Designing a minibinder against a Rhodococcus MmcQ/YjbR family DNA-binding protein

The site on this MmcQ/YjbR family protein poses a problem of mixed chemistry. Its strands and loops place aromatic and aliphatic side chains beside lysines and exposed backbone groups, so a binder has to cover nonpolar surface without leaving buried polar atoms unpaired.

Target sequence: MHAHCAALPDAELTHPFGPETSVYKTGGKIFAVLGAGDDGNDRLTLKCAPEHAEVLVGEHTHIVPGYHMNKRHWVTIRLDGDVPDGLVEDLIEESHALVHRKRGAR

Starting binder sequence: HLSKKERLEIIDKMASDAIDFFKERFEEVKDESSDDNKREFKNFMQSKYDEFKSMPPTKNSEKLLKLLKFLMKKLKIN

In silico complex, binder last:
Amino acid sequence: MHAHCAALPDAELTHPFGPETSVYKTGGKIFAVLGAGDDGNDRLTLKCAPEHAEVLVGEHTHIVPGYHMNKRHWVTIRLDGDVPDGLVEDLIEESHALVHRKRGAR
Amino acid sequence: HLSKKERLEIIDKMASDAIDFFKERFEEVKDESSDDNKREFKNFMQSKYDEFKSMPPTKNSEKLLKLLKFLMKKLKIN
């Protein structure tokens, strides 16, 4: 999933907590946090429209409200679960689009 | 082989990134209605405070520690 995040327009990678946590930004704003959780399993936290986040959390046991985030606008995906790669990739792109659209660059 | 200077530069860069991270995350959490979510975030801030406190001090790590103390105090949990 790192390659998918890095390939998006204006993506910038940061490491606020060392190499095990990757924080991807566009225009200075976070759109993805990728790294091991406290249990050692890889997690991906993404911005999401509240209505879509509610559906995702309700339909997937491995998608939960965003860890350390505003739980209405962020979801956390456990990457060791059964969430299809295509869905994960779509959600990454959606998060980037939500954040990128707020930059005011048109 | 990393020199002492190189290690301090790595810590300083990490702290700079962490300052920006926590400023943005605090804005996302401060209006959250769930006290449990705010408490989880405060615990996360305390954890990173302790982690950076245990490292050799740098310009940005000292700034980060002050910021984390301020944000943990400012976060309203009812």

The binder has 78 residues and meets the target through its first two helices and the loop between them. All structures and binding outcomes here are computed from modelled interfaces, and none is measured.

Round 1. For Arg25Val, in helix 1, the model expects binding to rise over that of the starting design. The arginine lies against target Ile30, Met69 and Trp74, whereas valine reaches only Met69, and binder Glu28 now settles against Trp74. A compact nonpolar side chain may suit this hydrophobic patch better than a long, charged one. Val25 is carried forward.

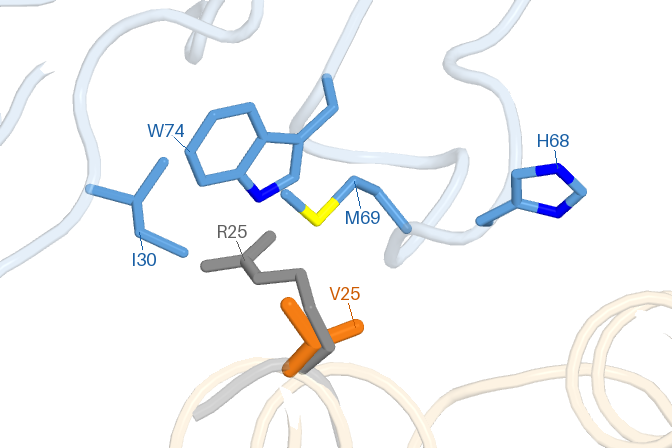
Arg25Val, with the old side chain in gray, the new one in orange, and target Ile30, His68, Met69 and Trp74 in blue. In every panel, a dashed line is a polar contact in that particular model; the text goes by what most predictions agree on, which may be fewer bonds.

Round 2. The binder bearing Asp17His and Val29Ile, both in helix 1, is predicted to engage the target more tightly than the best design so far. His17 stays against target Thr14 and Pro16 but gives up the aspartate's contact with His15, including a hydrogen bond to its backbone. Ile29 rests on target Met69, as valine does. Elsewhere, binder Ala18 gains target Phe17, binder Phe21 loses Pro16, and binder Glu28 forms a salt bridge with target Lys47. Neither substitution can be credited alone, and both are kept.

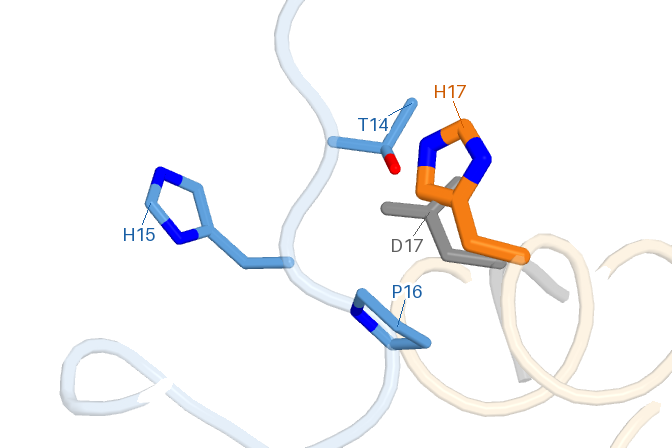
Asp17His beside target Thr14, His15 and Pro16.

Round 3. Next to the best design so far, the variant with Phe21Tyr and Glu32Ala is expected to bind better. In helix 1, Tyr21 preserves the ring's contacts with target Phe17, Val23 and Ile30. In the loop, Glu32 only grazes target Asn70 and Lys71, and alanine grazes just Asn70. Binder Ile29 now reaches Asn70, and binder Asn37 hydrogen-bonds to the Lys71 backbone, so the benefit may be indirect. Both substitutions are kept.

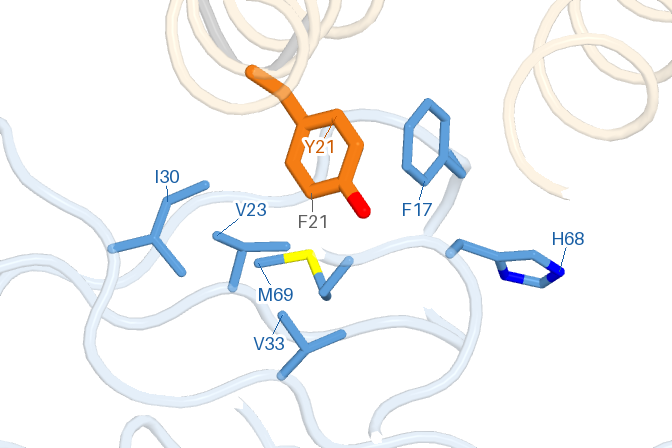
Phe21Tyr among target Phe17, Val23, Ile30 and Met69.

Round 4. Together, Ala32Asp, Asn43Gly and Lys69Glu are predicted to disfavor binding. Asp32 hydrogen-bonds to the backbone of target Lys71, and binder Ile29 and Phe41 gain target His68. However, the Glu28 salt bridge disappears, as do the contacts of binder Met14 with target Gly18 and of Ile29 with target Asn70. Binder positions 43 and 69, in helices 2 and 3, make no lasting contact, although glycine could destabilize its helix. The set is dropped.

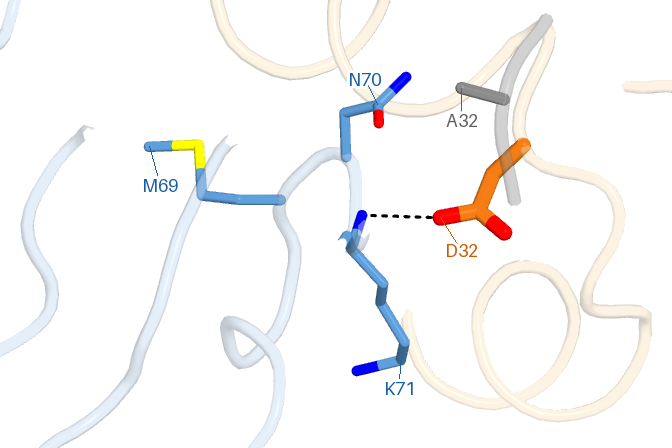
Ala32Asp near target Met69, Asn70 and Lys71, with the old binder laid onto the new pose.

Round 5. For Ile10Thr, Ala32Asp and Lys48Ile, the model expects binding to fall sharply. Asp32 again bonds to the target Lys71 backbone, and again the Glu28 salt bridge is lost. Binder Met14 and Ala18 also let go of target Gly18 and Pro16, respectively. Position 48, in helix 2, touches target Phe17 as either residue, while position 10 stays off the interface. The blame cannot be divided here, and nothing is kept.

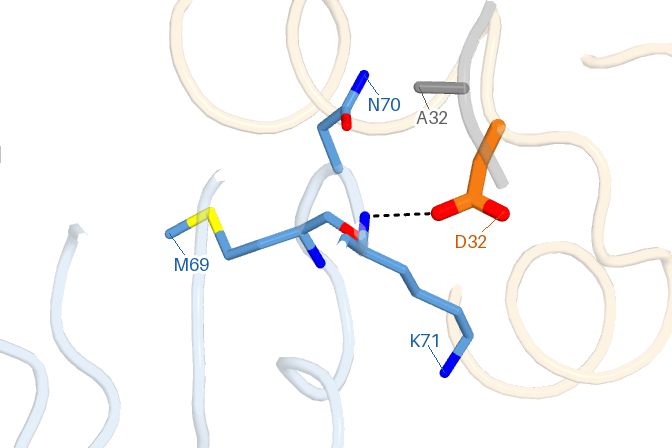
Ala32Asp with target Met69, Asn70 and Lys71, the old binder superposed on the new pose.

Round 6. The binder bearing Lys48Ile and Lys53Ala, both in helix 2, is modelled as engaging the target far less tightly than the best design so far. Ile48 still meets target Phe17, and position 53 has no steady partner. Binder Glu28 gains packing against target Trp74 but loses its bonds to Lys47 and Asn70, and binder Ala18 loses Pro16. The pair is discarded.

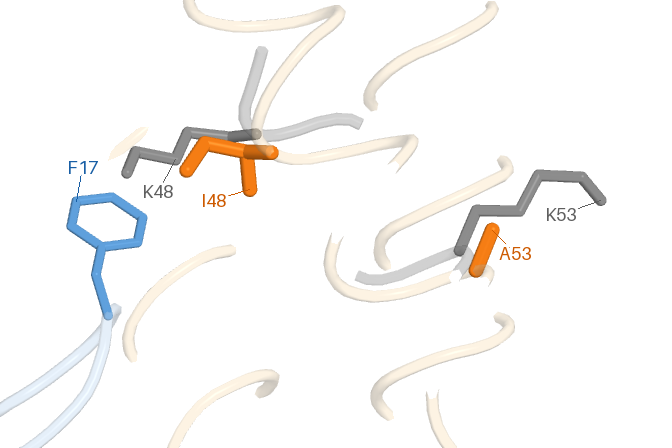
Lys48Ile and Lys53Ala, shown with target Phe17.

Round 7. Next to the best design so far, the variant with Lys48Ile and Ser54Ala is predicted to bind worse. Position 48 keeps its contact with target Phe17, and position 54, further along helix 2, is outside the interface before and after. The contacts do not explain the decline, and neither substitution is retained.

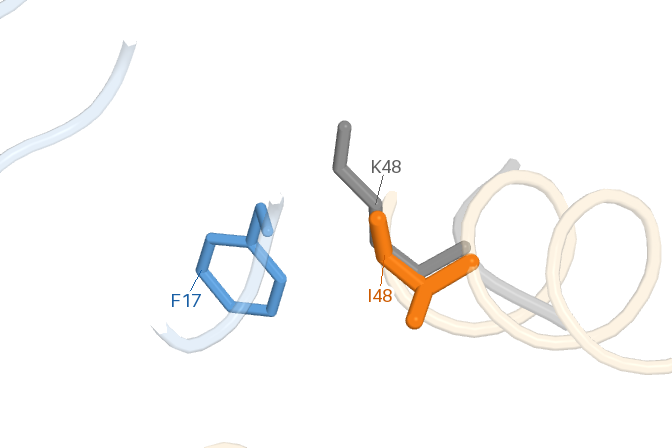
Lys48Ile beside target Phe17.

Round 8. Lys48Ile alone strongly disfavors binding in the model. Isoleucine still lies against target Phe17, and binder Phe41 even gains target His68, so no lost contact accounts for the penalty. Perhaps lysine's charge or flexibility matters, or a β-branched side chain fits this helical position poorly. The substitution is rejected, and it could well explain the declines in rounds 5 to 7.

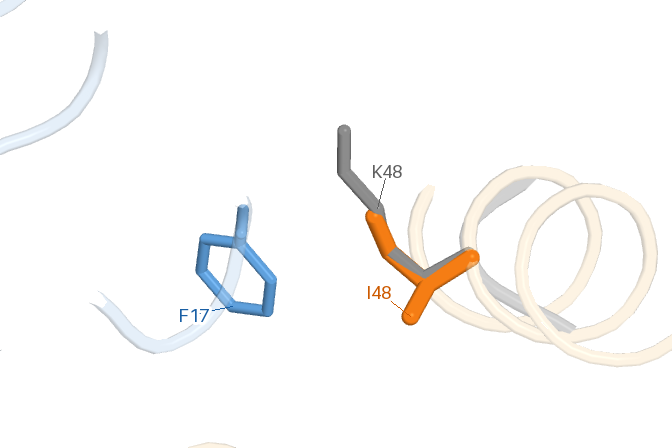
Lys48Ile and the ring of target Phe17.

Round 9. For Ala32Asp with Tyr49His, the model expects binding to fall. Asp32 bonds to the target Lys71 backbone, while binder Glu28 trades its bonds to Lys47 and Asn70 for packing against Met69 and Trp74. Binder Ile29 shifts from target Asn70 to His68. Position 49, in helix 2, makes no stable contact as either residue. Both are set aside.

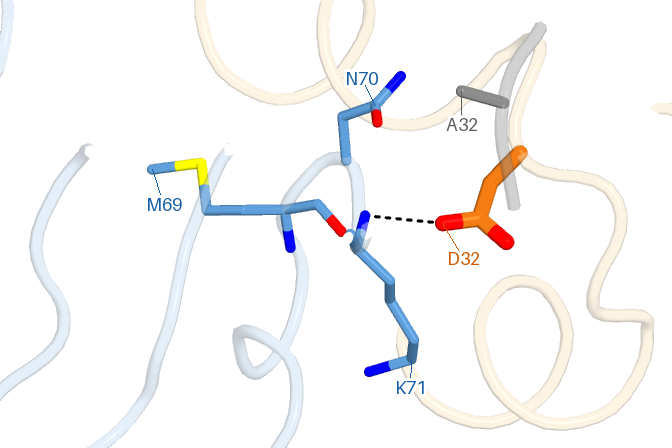
Ala32Asp beside target Met69, Asn70 and Lys71, with the old binder overlaid on the new pose.

Round 10. The binder bearing Phe22Tyr, Val25Leu and Phe44Met is predicted to engage the target far less tightly than the best design so far. The model cannot place it reliably, so only the old contacts can guide us. Binder Phe22 and Phe44 both press on target Phe17, Phe44 also meets His68, and Val25 covers Met69. Adding a hydroxyl, enlarging a side chain and removing a ring may together spoil a close nonpolar fit. None is kept.

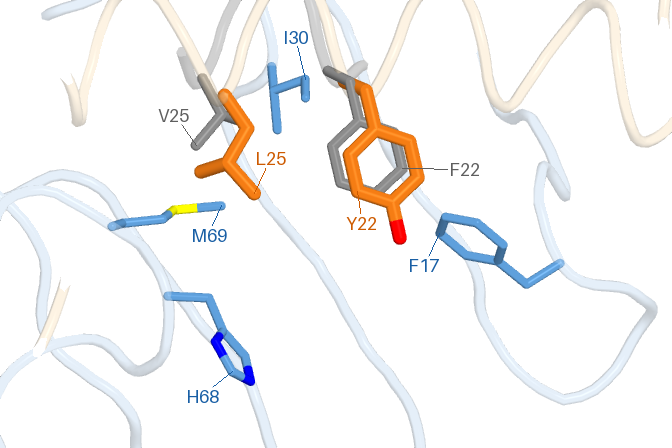
Val25Leu and Phe22Tyr with target Phe17, Ile30, His68 and Met69.

Round 11. Next to the best design so far, the variant with Glu9Ala and Lys48Ile is expected to bind much worse. Position 9, in helix 1, has no regular contact with the target, and Ile48 remains on target Phe17. The contacts again offer no explanation, but the result matches that of Lys48Ile alone. The pair is dropped.

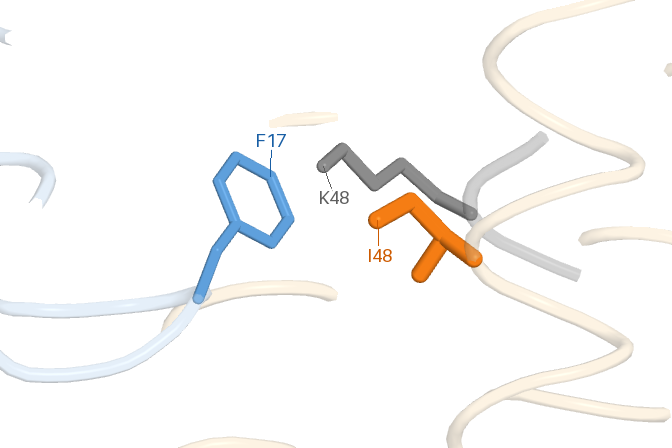
Lys48Ile next to target Phe17.

Round 12. Ala32Asp alone, in the binder's loop, is predicted to disfavor binding. It gains the hydrogen bond to the target Lys71 backbone, but Glu28 leaves target Lys47 and leans on Met69 and Trp74. Binder Ile29 exchanges Asn70 for His68, and binder Met14 loses Gly18. In this setting, the new bond seems to cost more in rearrangement than it returns. Ala32 stays.

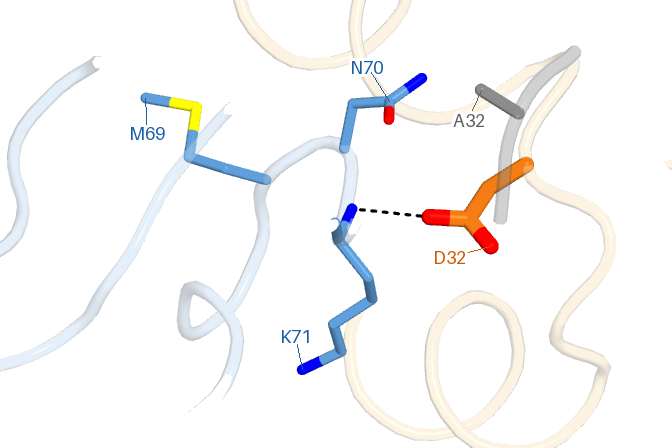
Ala32Asp and target Met69, Asn70 and Lys71, with the old binder placed on the new pose.

Round 13. For Ala18Glu, Glu24Ala and Phe44Ile, the model expects binding to fall steeply. No trustworthy placement emerges. In the best design so far, Ala18 sits against target Pro16 and Phe17, Glu24 bonds to the target Ile30 backbone, and Phe44 touches Phe17 and His68. A charge forced against nonpolar rings, a lost hydrogen bond or a missing aromatic face could each contribute. All three are rejected.

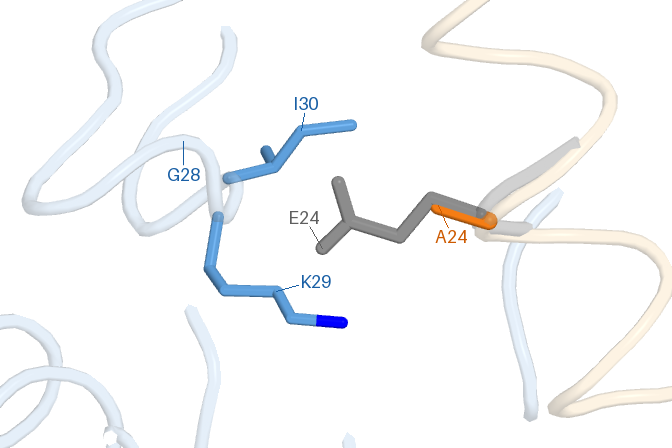
Glu24Ala near target Gly28, Lys29 and Ile30, with the variant laid onto the earlier design's pose.

Round 14. The binder bearing Glu24Val, in helix 1, is computed to engage the target far less tightly than the best design so far. Glutamate lies along target Lys29 and Ile30 and hydrogen-bonds to the Ile30 backbone, whereas valine retains only the packing against Ile30. Binder Glu28 also loses its bonds to Lys47 and Asn70, and a new salt bridge from binder Asp20 to target Lys25 does not compensate. This strand probably needs a hydrogen-bond acceptor, which valine's side chain lacks. Glu24 stays.

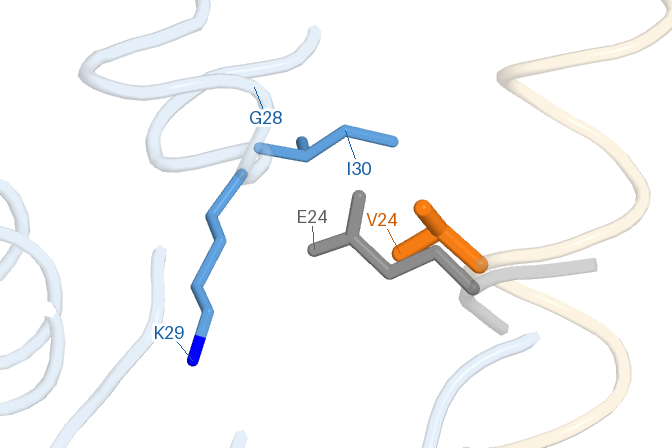
Glu24Val beside target Gly28, Lys29 and Ile30.

Round 15. Next to the best design so far, the variant with Ala32Asp, Ser33Ala and Glu62Leu is predicted to bind better. Where alanine merely brushes target Asn70, Asp32 now bonds to it through both backbone and side chain, and also bonds to His73. Unlike in the earlier Asp32 variants, the Glu28 salt bridge survives. Neither Ala33 in the loop nor Leu62 in helix 3 touches the target steadily. Ala33 may reorient its neighbor, but its effect is not separated from that of Leu62. All three are carried forward.

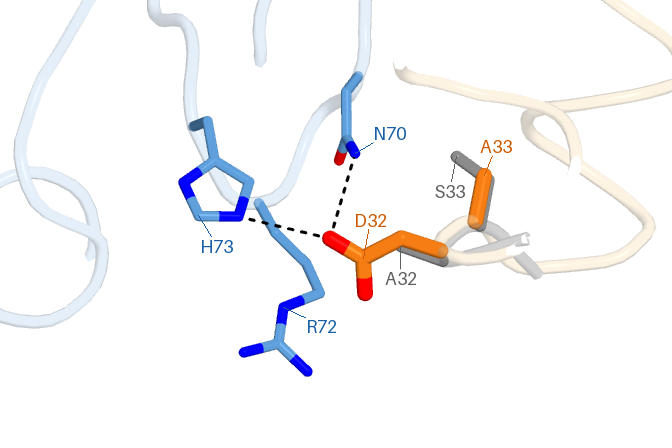
Ala32Asp and Ser33Ala with target Asn70, Arg72 and His73.

Round 16. Glu24Gln with Glu28Lys, both in helix 1, strongly disfavors binding in the model. The variant's position on the target is too uncertain to read contacts from. Glu28 normally pairs with target Lys47 and bonds to Asn70 and Trp74, so a lysine here plausibly brings repulsion. Gln24 also removes a negative charge beside target Lys29. Their shares are unknown, and both glutamates remain.

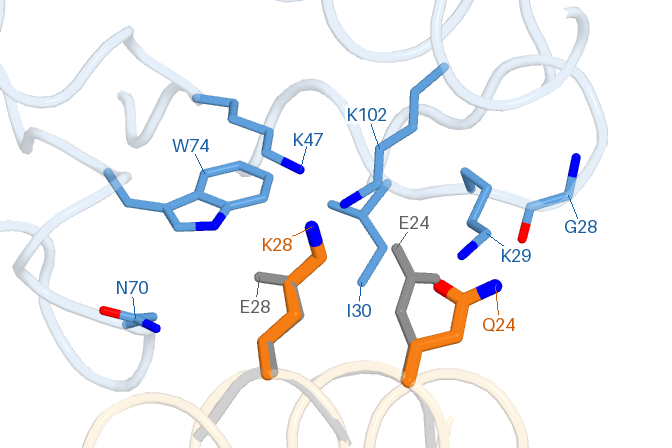
Glu28Lys and Glu24Gln near target Lys29, Ile30, Lys47, Asn70 and Trp74, with the variant laid onto the earlier design's pose.

Round 17. For His17Gln and Glu40Gln, the model expects binding to fall. Gln17 keeps target Thr14 and Pro16 and adds a hydrogen bond to the His15 backbone. In helix 2, Gln40 keeps its bond to the target His68 backbone and gains Tyr67, but the salt bridge with target Lys71 becomes an ordinary hydrogen bond. The lost charge pair may outweigh the additions, though neither substitution is tested alone. Neither is kept.

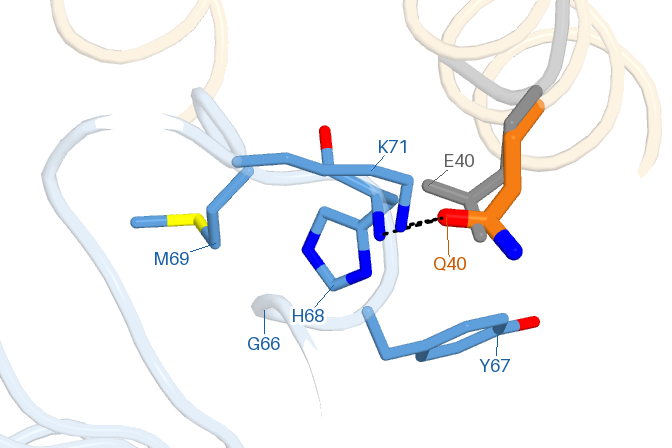
Glu40Gln with target Tyr67, His68, Met69 and Lys71.

The best design overall is that of round 15, with a confidently modelled interface and far better predicted binding than the start. Its net substitutions are Asp17His, Phe21Tyr, Arg25Val, Val29Ile, Glu32Asp, Ser33Ala and Glu62Leu.

Final binder sequence: HLSKKERLEIIDKMASHAIDYFKEVFEEIKDDASDDNKREFKNFMQSKYDEFKSMPPTKNSLKLLKLLKFLMKKLKIN

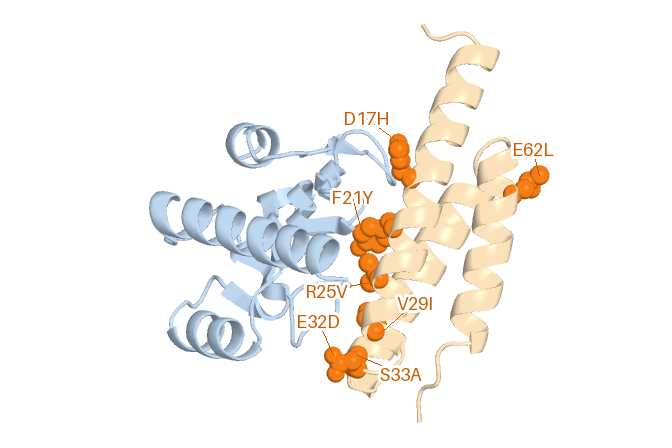
The whole final complex, with the target in pale blue, the binder in pale orange, and side chains that differ from the start as orange spheres.

The predictions favor a binder that surrounds target Phe17 with Met14, a small Ala18, aromatic rings at 21, 22 and 44, and Lys48, while His17 lies on neighboring Thr14 and Pro16. They also favor aliphatic Val25 and Ile29 over target Met69. Around these patches they prefer acidic side chains: Glu24 at the target Ile30 backbone, Glu28 at Lys47 and Trp74, and Glu40 at Lys71, with binder Asn37 bonding to nearby target backbone. Asp32 is favored only in the company of Ala33 and Leu62, where it reaches target Asn70 and His73.

The clearest things to avoid are isoleucine at 48, valine at 24 and a return to arginine at 25, each supported by a single substitution. Combined substitutions also argue, less directly, against disturbing the cluster around target Phe17 or removing the negative charges that face target lysines. An added hydrogen bond does not by itself improve predicted binding, so judge it by what happens to the contacts already in place.